Fitting a nanobody to a CesT family chaperone

This site asks a binder to cover greasy side chains while also satisfying nearby charges and exposed backbone groups, which give up water only at a cost. It lies on a CesT family type III secretion system chaperone from Comamonadaceae, and the binder is a nanobody. All structures and binding effects here are computed rather than measured, and they may be mistaken.

Target sequence: MQAAKDLSRALEKFGVVGLKPRADGRFSLSHDGGRRIDIHPLPDGRLVFEVHLVDLPEADAARVALLERALHFSTTRLPVCHDILCLSPDTDSLLLQSEVPARAGPVAVERALERFLNAADAWSMEHVRGTG

Starting nanobody: QVQLQESGGGLVQAGGSLRLSCAASGRDVSDANYAWFRQTPGKEREFVAAIRGSTGRPLYADSVKGRLTISRGNAKNTVSLQMNVLKPDDTAVYYCAAKGYDDGGSKIYWGQGTQVTVSS

In silico complex, binder last:
């Protein structure tokens, strides 16, 4: 079964029908607050969700403080889910990623997407202002 | 059976705003997901925004990010689409859609549509 079909059926549970992929094969949506969520069906049948959480500050002290908050967030908010905090390849941004195994089916995709969106919202609620 | 009635369309100058409304009536509408679509002549119907009935969570097509806002209306079983900074490319018939969850089957109900025309 192709991951894109499971995604389409899962998205219907959120009211999203007929979403078309971008030229690179990713599906993109925005949720409340303007964050873009990318969903990438991989050739091996997995789905990868990705969202940008925040740009890292340039100043070393502020950067360390944010990374400590990110680690705390991971410990307290993500302990039993497979959502992963990571840095963008250029290390300028904090991202949240999640992976859905191949052939998980549309119910599993829906549950994973709901959890992923909740985690992104939780970060936004905790990250009202940077701490310095 | 679900019936949907859109309102709020019209003519507006570029840069202006409109608020569309959609009222749903009928069986099984209380937890329905709502969506807005739009269509120009000769093109496929395009997804614009959706709101999940159970959580109120909005999702948007990336092309409309930041300019359009879907929300629950003040009245029960209503949804609205606030449209800001309108561009001539936003000219289309806007359709409200509702999808109720009923035994795993997918049924999508459509309104008749409301015309939005953005003059340059």
């Amino acid at each position: 079964m192709q991951a894109a079909k499971d995604l389409s059926r899962a998205l219907e549970k959120f009211g999203v029908v007929g979403l078309k992929p971008r030229a690179d094969g990713r599906f993109s949506l925005s949720h409340d607050g303007g964050r873009r969520i990318d969903i990438h069906p991989l050739p091996d049948g997995r789905l990868v969700f990705e969202v940008h959480l925040v740009d890292l500050p340039e100043a070393d002290a502020a950067r360390v403080a944010l990374l400590e908050r990110a680690l705390h967030f991971s410990t307290t908010r993500l302990p039993v889910c497979h959502d992963i905090l990571c840095l963008s390849p250029d290390t300028d941004s904090l991202l949240l990623q999640s992976e859905v195994p191949a052939r998980a089916g549309p119910v599993a995709v829906e549950r994973a997407l709901e959890r992923f969106l909740n985690a992104a919202d939780a970060w936004s609620m905790e990250h009202v202002r940077g701490t310095g | 059976q679900v019936q949907l009635q859109e309102s709020g369309g019209g003519l507006v100058q570029a840069g202006g705003s409109l608020r569309l409304s959609c009222a749903a009536s009928g069986r099984d509408v209380s937890d329905a997901n709502y969506a807005w679509f739009r269509q120009t002549p000769g093109k496929e119907r395009e997804f614009v925004a959706a709101i999940r009935g159970s959580t109120g969570r909005p999702l948007y097509a990336d092309s409309v990010k930041g300019r359009l806002t879907i929300s629950r209306g003040n009245a029960k079983n209503t949804v609205s689409l606030q449209m800001n900074v309108l561009k001539p490319d936003d000219t289309a018939v806007y359709y409200c859609a509702a999808k109720g969850y009923d035994d795993g089957g997918s049924k999508i109900y459509w309104g008749q549509g409301t015309q939005v025309t953005v003059s340059s």

Numbering runs sequentially along each chain, with no antibody scheme. Each candidate is compared with its parent, the best design so far.

Is a candidate carrying R52Y, L59V and Y101A likely to gain or lose affinity? It is likely to lose affinity, and cannot be placed confidently on the target. In the parent's CDR2, Arg52 forms salt bridges with target Glu110 and Glu114, while Leu59 lies against target Phe14, Val16 and His31. CDR3's Tyr101 only grazes the target. Lost charge pairing or packing could be responsible, but the mutations cannot be separated.

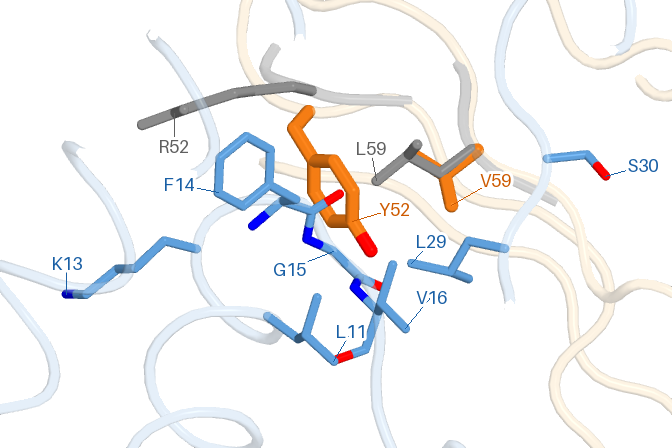
R52Y and L59V overlaid on the parent's pose near Lys13, Phe14 and Val16, with old side chains gray, new ones orange and target residues blue. The close-ups each come from a single predicted structure, whose polar contacts are dashed; the discussion ignores those that don't recur across predictions.

Does R57S weaken or strengthen the binder's grip? The prediction is that it weakens it. In CDR2, Arg57 pairs with target Glu114 and Asp121, rests on Leu117 and hydrogen-bonds to Asn118. No reliable pose emerges with serine, which is probably too short to reach this helix.

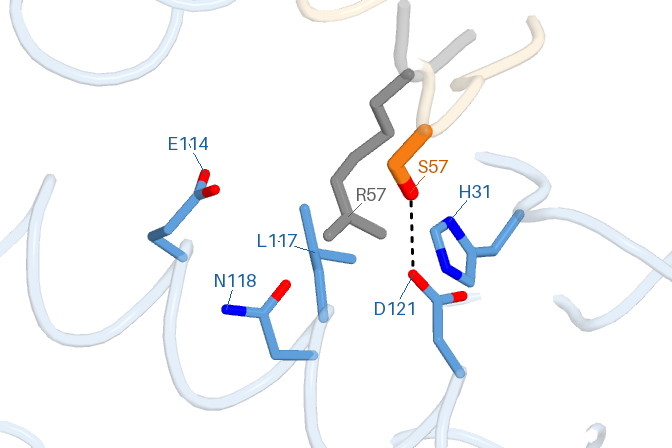
R57S beside target Glu114, Leu117, Asn118 and Asp121.

Is L59I an upgrade over the parent? No, it is a predicted downgrade, with an uncertain binding position. Isoleucine is as greasy as leucine but branches closer to the backbone, a shape that may fit poorly against target Phe14, Val16 and His31.

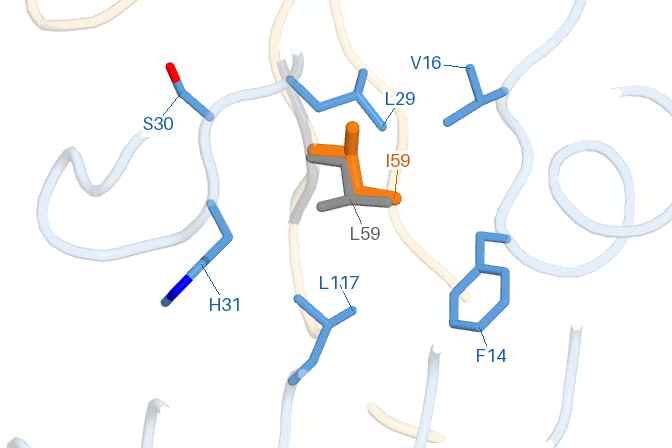
L59I overlaid on the parent's pose near target Phe14, Val16 and His31.

Would K99W mature affinity? No, it is expected to erode it. Lys99 in CDR3 forms a salt bridge with target Glu12. Tryptophan brings a broad, rigid ring that may crowd this spot, though the model offers no dependable pose to check.

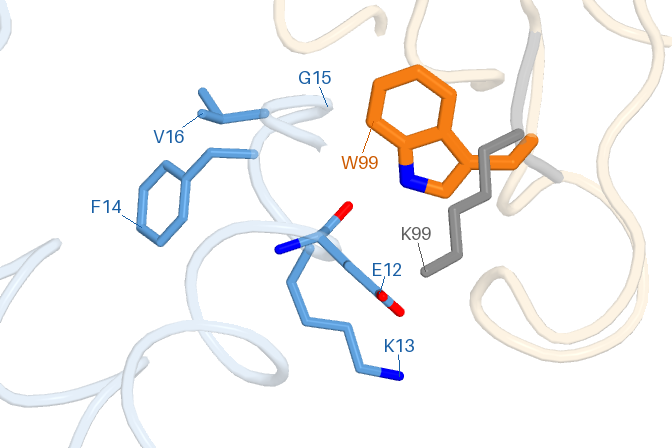
K99W overlaid on the parent's pose near target Glu12 and Lys13.

Does R57D make the association less stable? Yes, the modelled association becomes less stable, and the pose is unresolved. Aspartate is short and puts a negative charge where arginine meets target Glu114 and Asp121, so repulsion plausibly compounds the loss of reach.

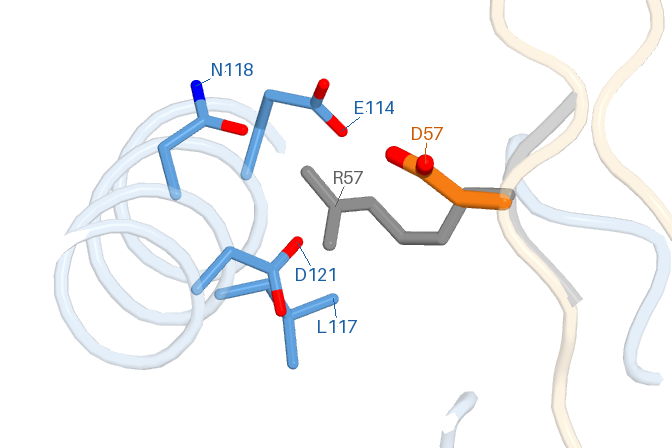
R57D overlaid on the parent's pose near target Glu114 and Asp121.

Is a candidate combining D31L, P58K and K99S likely to gain or lose affinity? It is likely to gain a great deal, and becomes the parent. Position 31 in CDR1 has no steady target contact before or after. In CDR2, Lys58 lies against target Asp32, as proline did. Ser99 gives up the salt bridge and merely brushes target Glu12 and Gly15. These contacts do not explain the gain, and no single mutation can take credit.

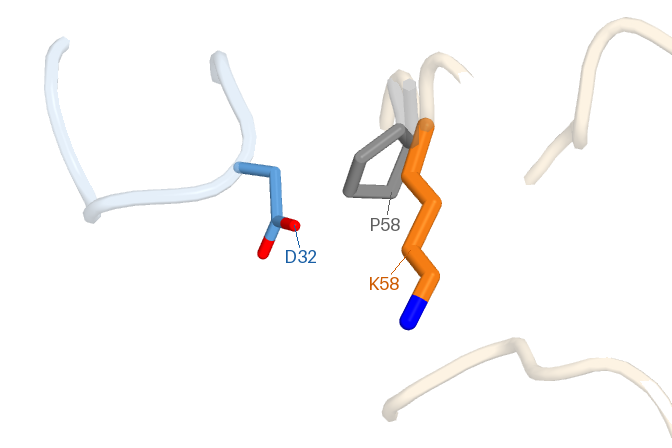
P58K beside target Asp32.

Does N33R loosen or tighten the grip? It loosens the predicted grip sharply, leaving no trustworthy pose. Asn33 in CDR1 hydrogen-bonds to the backbone of target Lys13 and sits against Gly15. So close to the target's main chain, there is probably too little room for arginine.

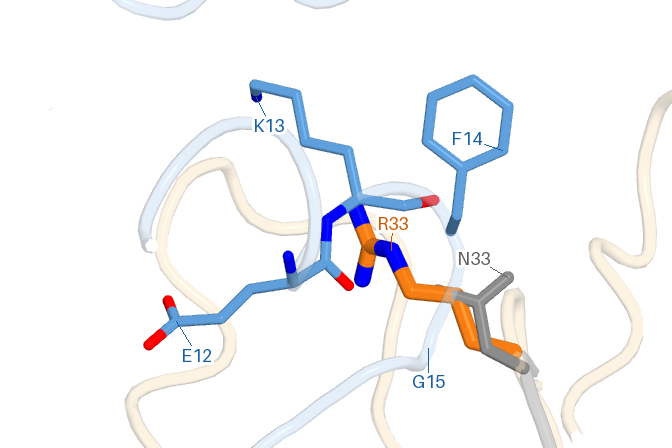
N33R beside target Lys13, Phe14 and Gly15.

Is the combination of N33D, I51Y and K58H an upgrade? No, it is computed to be a large downgrade, with no clear placement. Aspartate lacks the amide hydrogens that Asn33 can offer the backbone of target Lys13. Tyrosine enlarges a CDR2 residue that only skims target Phe14, and histidine replaces the lysine beside target Asp32. Any of these could contribute.

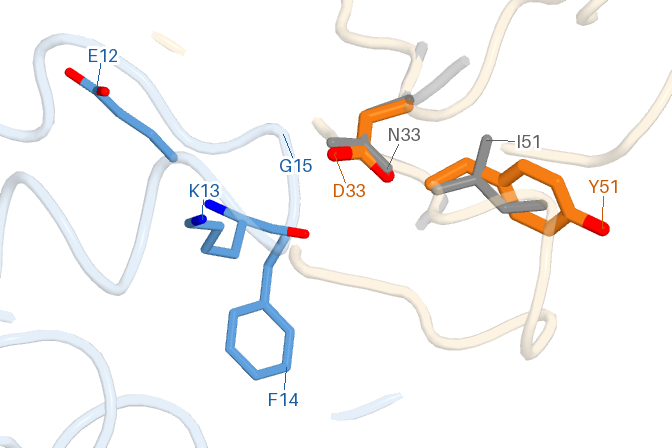
N33D and I51Y overlaid on the parent's pose near target Lys13, Phe14 and Gly15.

Would I108M count as affinity maturation? Yes, predicted affinity rises, and the mutation is kept. This CDR3 position touches target Val17 with either side chain. Flexible, unbranched methionine may settle against the valine more comfortably, although the contacts alone show no reason for the gain.

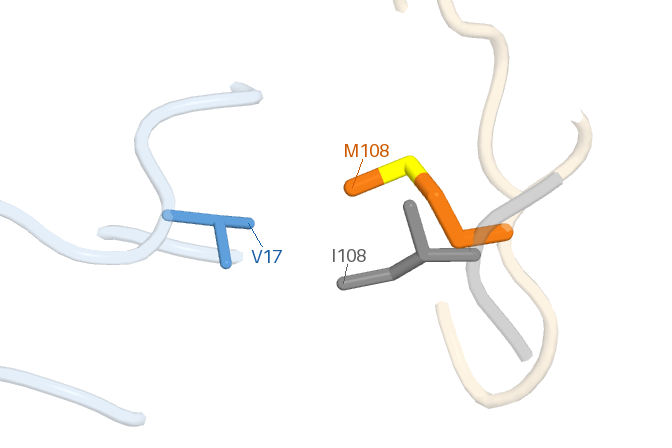
I108M beside target Val17.

Does L59V on its own destabilize the association? Yes, the complex is predicted to be much less stable, and no firm pose is found. Leu59 covers target Phe14 and Val16 in this parent. Valine is shorter and shares isoleucine's early branch, so both results suggest that this patch suits leucine's shape.

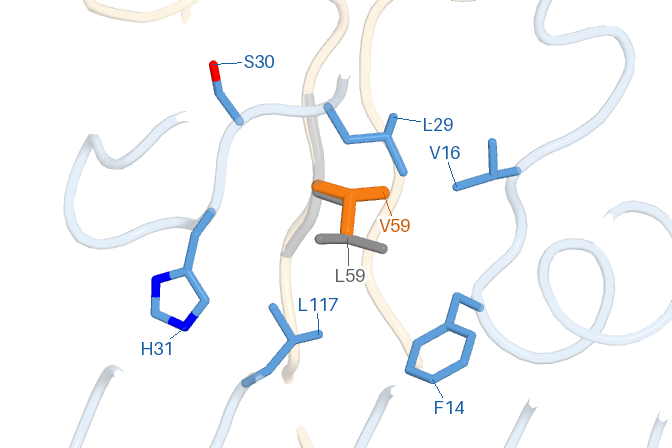
L59V overlaid on the parent's pose near target Phe14 and Val16.

Is N33A likely to gain or lose affinity? It is likely to gain, and it is carried forward. Alanine trades asparagine's hydrogen bond to the backbone of target Lys13 for contact with Phe14. The binder's Arg52 also loses its bond to that backbone, while Ser99 and Asp62 gain bonds to the backbones of target Glu12 and Ser30, respectively. A small side chain may let the surfaces settle together differently.

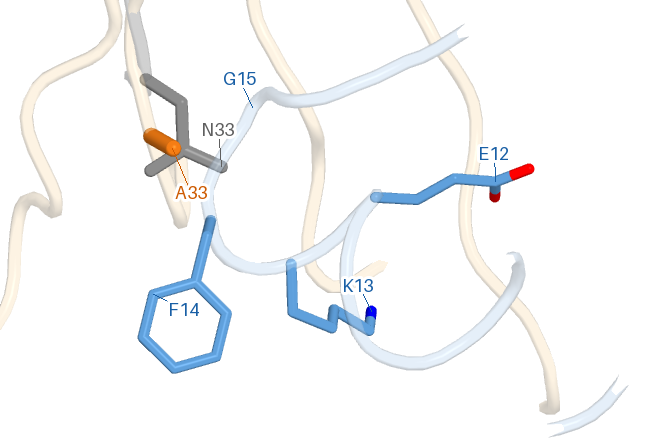
N33A beside target Lys13 and Phe14.

Does A35Y weaken or strengthen the hold on the target? It greatly weakens the modelled hold, and the binder's placement becomes doubtful. Ala35 in CDR1 lies directly against target Gly15. A glycine allows close approach, and a tyrosine ring probably props the surfaces apart.

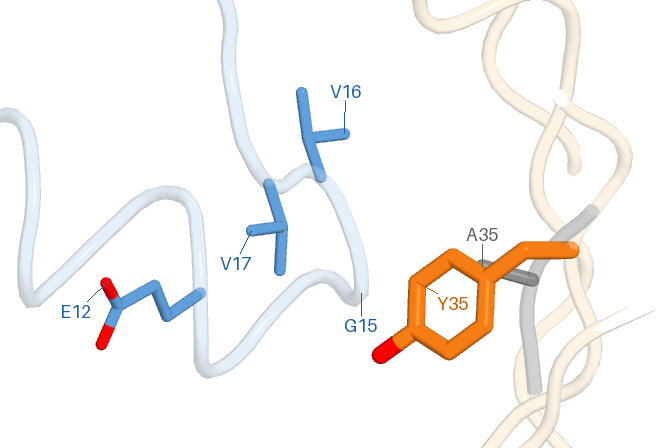
A35Y beside target Gly15, Val16 and Val17.

Is S99R an upgrade for binding? No, it is a sideways move in the prediction, so serine stays. Arginine gives up serine's hydrogen bond to the backbone of target Glu12 and lies along Glu12 and Lys13. The added packing may be offset by that loss and by Lys13's nearby positive charge.

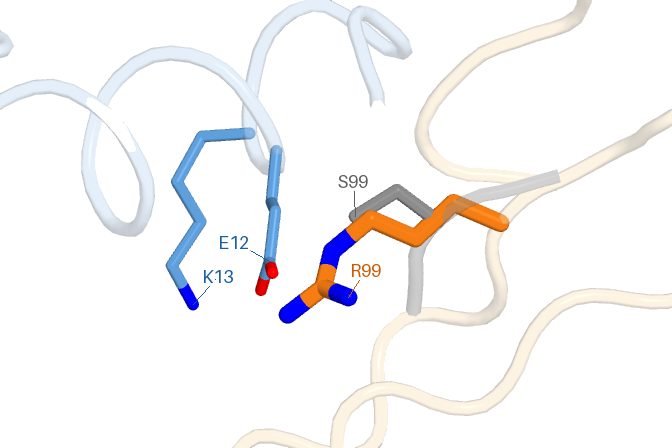
S99R beside target Glu12 and Lys13.

Would K58G mature affinity? No, computed affinity falls. Glycine keeps the backbone-to-backbone hydrogen bond with target Asp32 but loses lysine's packing against it. New hydrogen bonds to Asp32, including one from the binder's Tyr60, apparently do not compensate. Glycine may also make CDR2 floppier.

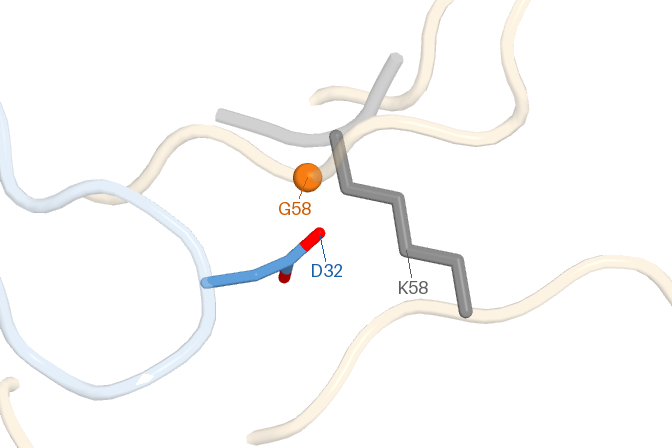
K58G beside target Asp32.

Does R57H make the association less stable? No, it is predicted to become more stable, and this candidate replaces the parent. Histidine gives up the salt bridges to target Glu114 and Asp121, yet keeps the Asn118 hydrogen bond and packs against His31, Glu114 and Leu117. The binder's Arg52 regains its bond to the backbone of target Lys13. Alongside the serine and aspartate results, this suggests that filling the space and reaching Asn118 matter more than positive charge.

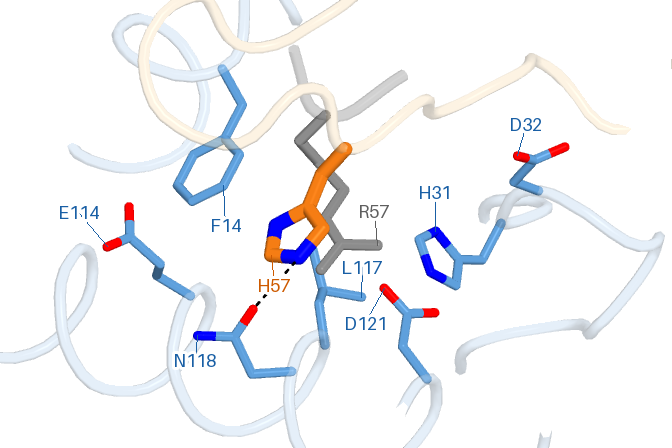
R57H among target His31, Glu114, Leu117 and Asn118.

Is S99T likely to gain or lose affinity? Likely neither, as predicted affinity holds, and the parent is retained. Threonine exchanges the hydrogen bond to the backbone of target Glu12 for contact with Lys13, apparently an even trade.

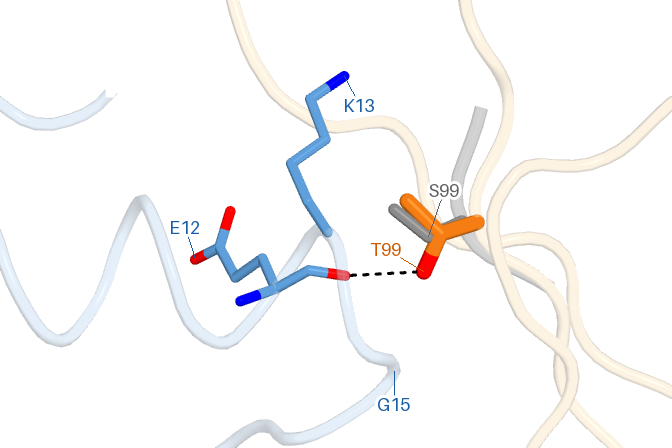
S99T beside target Glu12, Lys13 and Gly15.

The best design overall carries D31L, N33A, R57H, P58K, K99S and I108M. It has a confidently modelled interface and is predicted to bind far better than the starting nanobody.

Final nanobody: QVQLQESGGGLVQAGGSLRLSCAASGRDVSLAAYAWFRQTPGKEREFVAAIRGSTGHKLYADSVKGRLTISRGNAKNTVSLQMNVLKPDDTAVYYCAASGYDDGGSKMYWGQGTQVTVSS

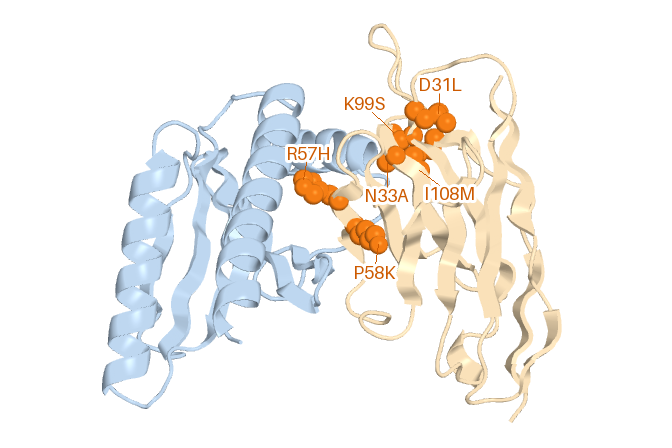
The final complex, with the target pale blue, the binder pale orange and side chains that differ from the start as orange spheres.

What, then, does this target want? The predictions favor small binder residues, alanine at 33 and 35, against target Phe14 and Gly15. They favor leucine at 59 beside target Phe14, methionine at 108 on Val17, and histidine at 57 between His31 and the helix bearing Leu117 and Asn118. Binder Lys58 does better than glycine beside target Asp32, while position 99 accepts serine, threonine or arginine about equally.

The modelled interface also rests on binder residues never tested alone. Arg52 pairs with target Glu110 and Glu114, and in the framework, Phe37 and Phe47 cover target Val17 and Val16, Glu44 pairs with Lys20, and Tyr60 and Asp62 hydrogen-bond to Ser30. The predictions argue against bulky side chains at 33 and 35, tryptophan at 99, valine or isoleucine at 59, and serine or aspartate at 57.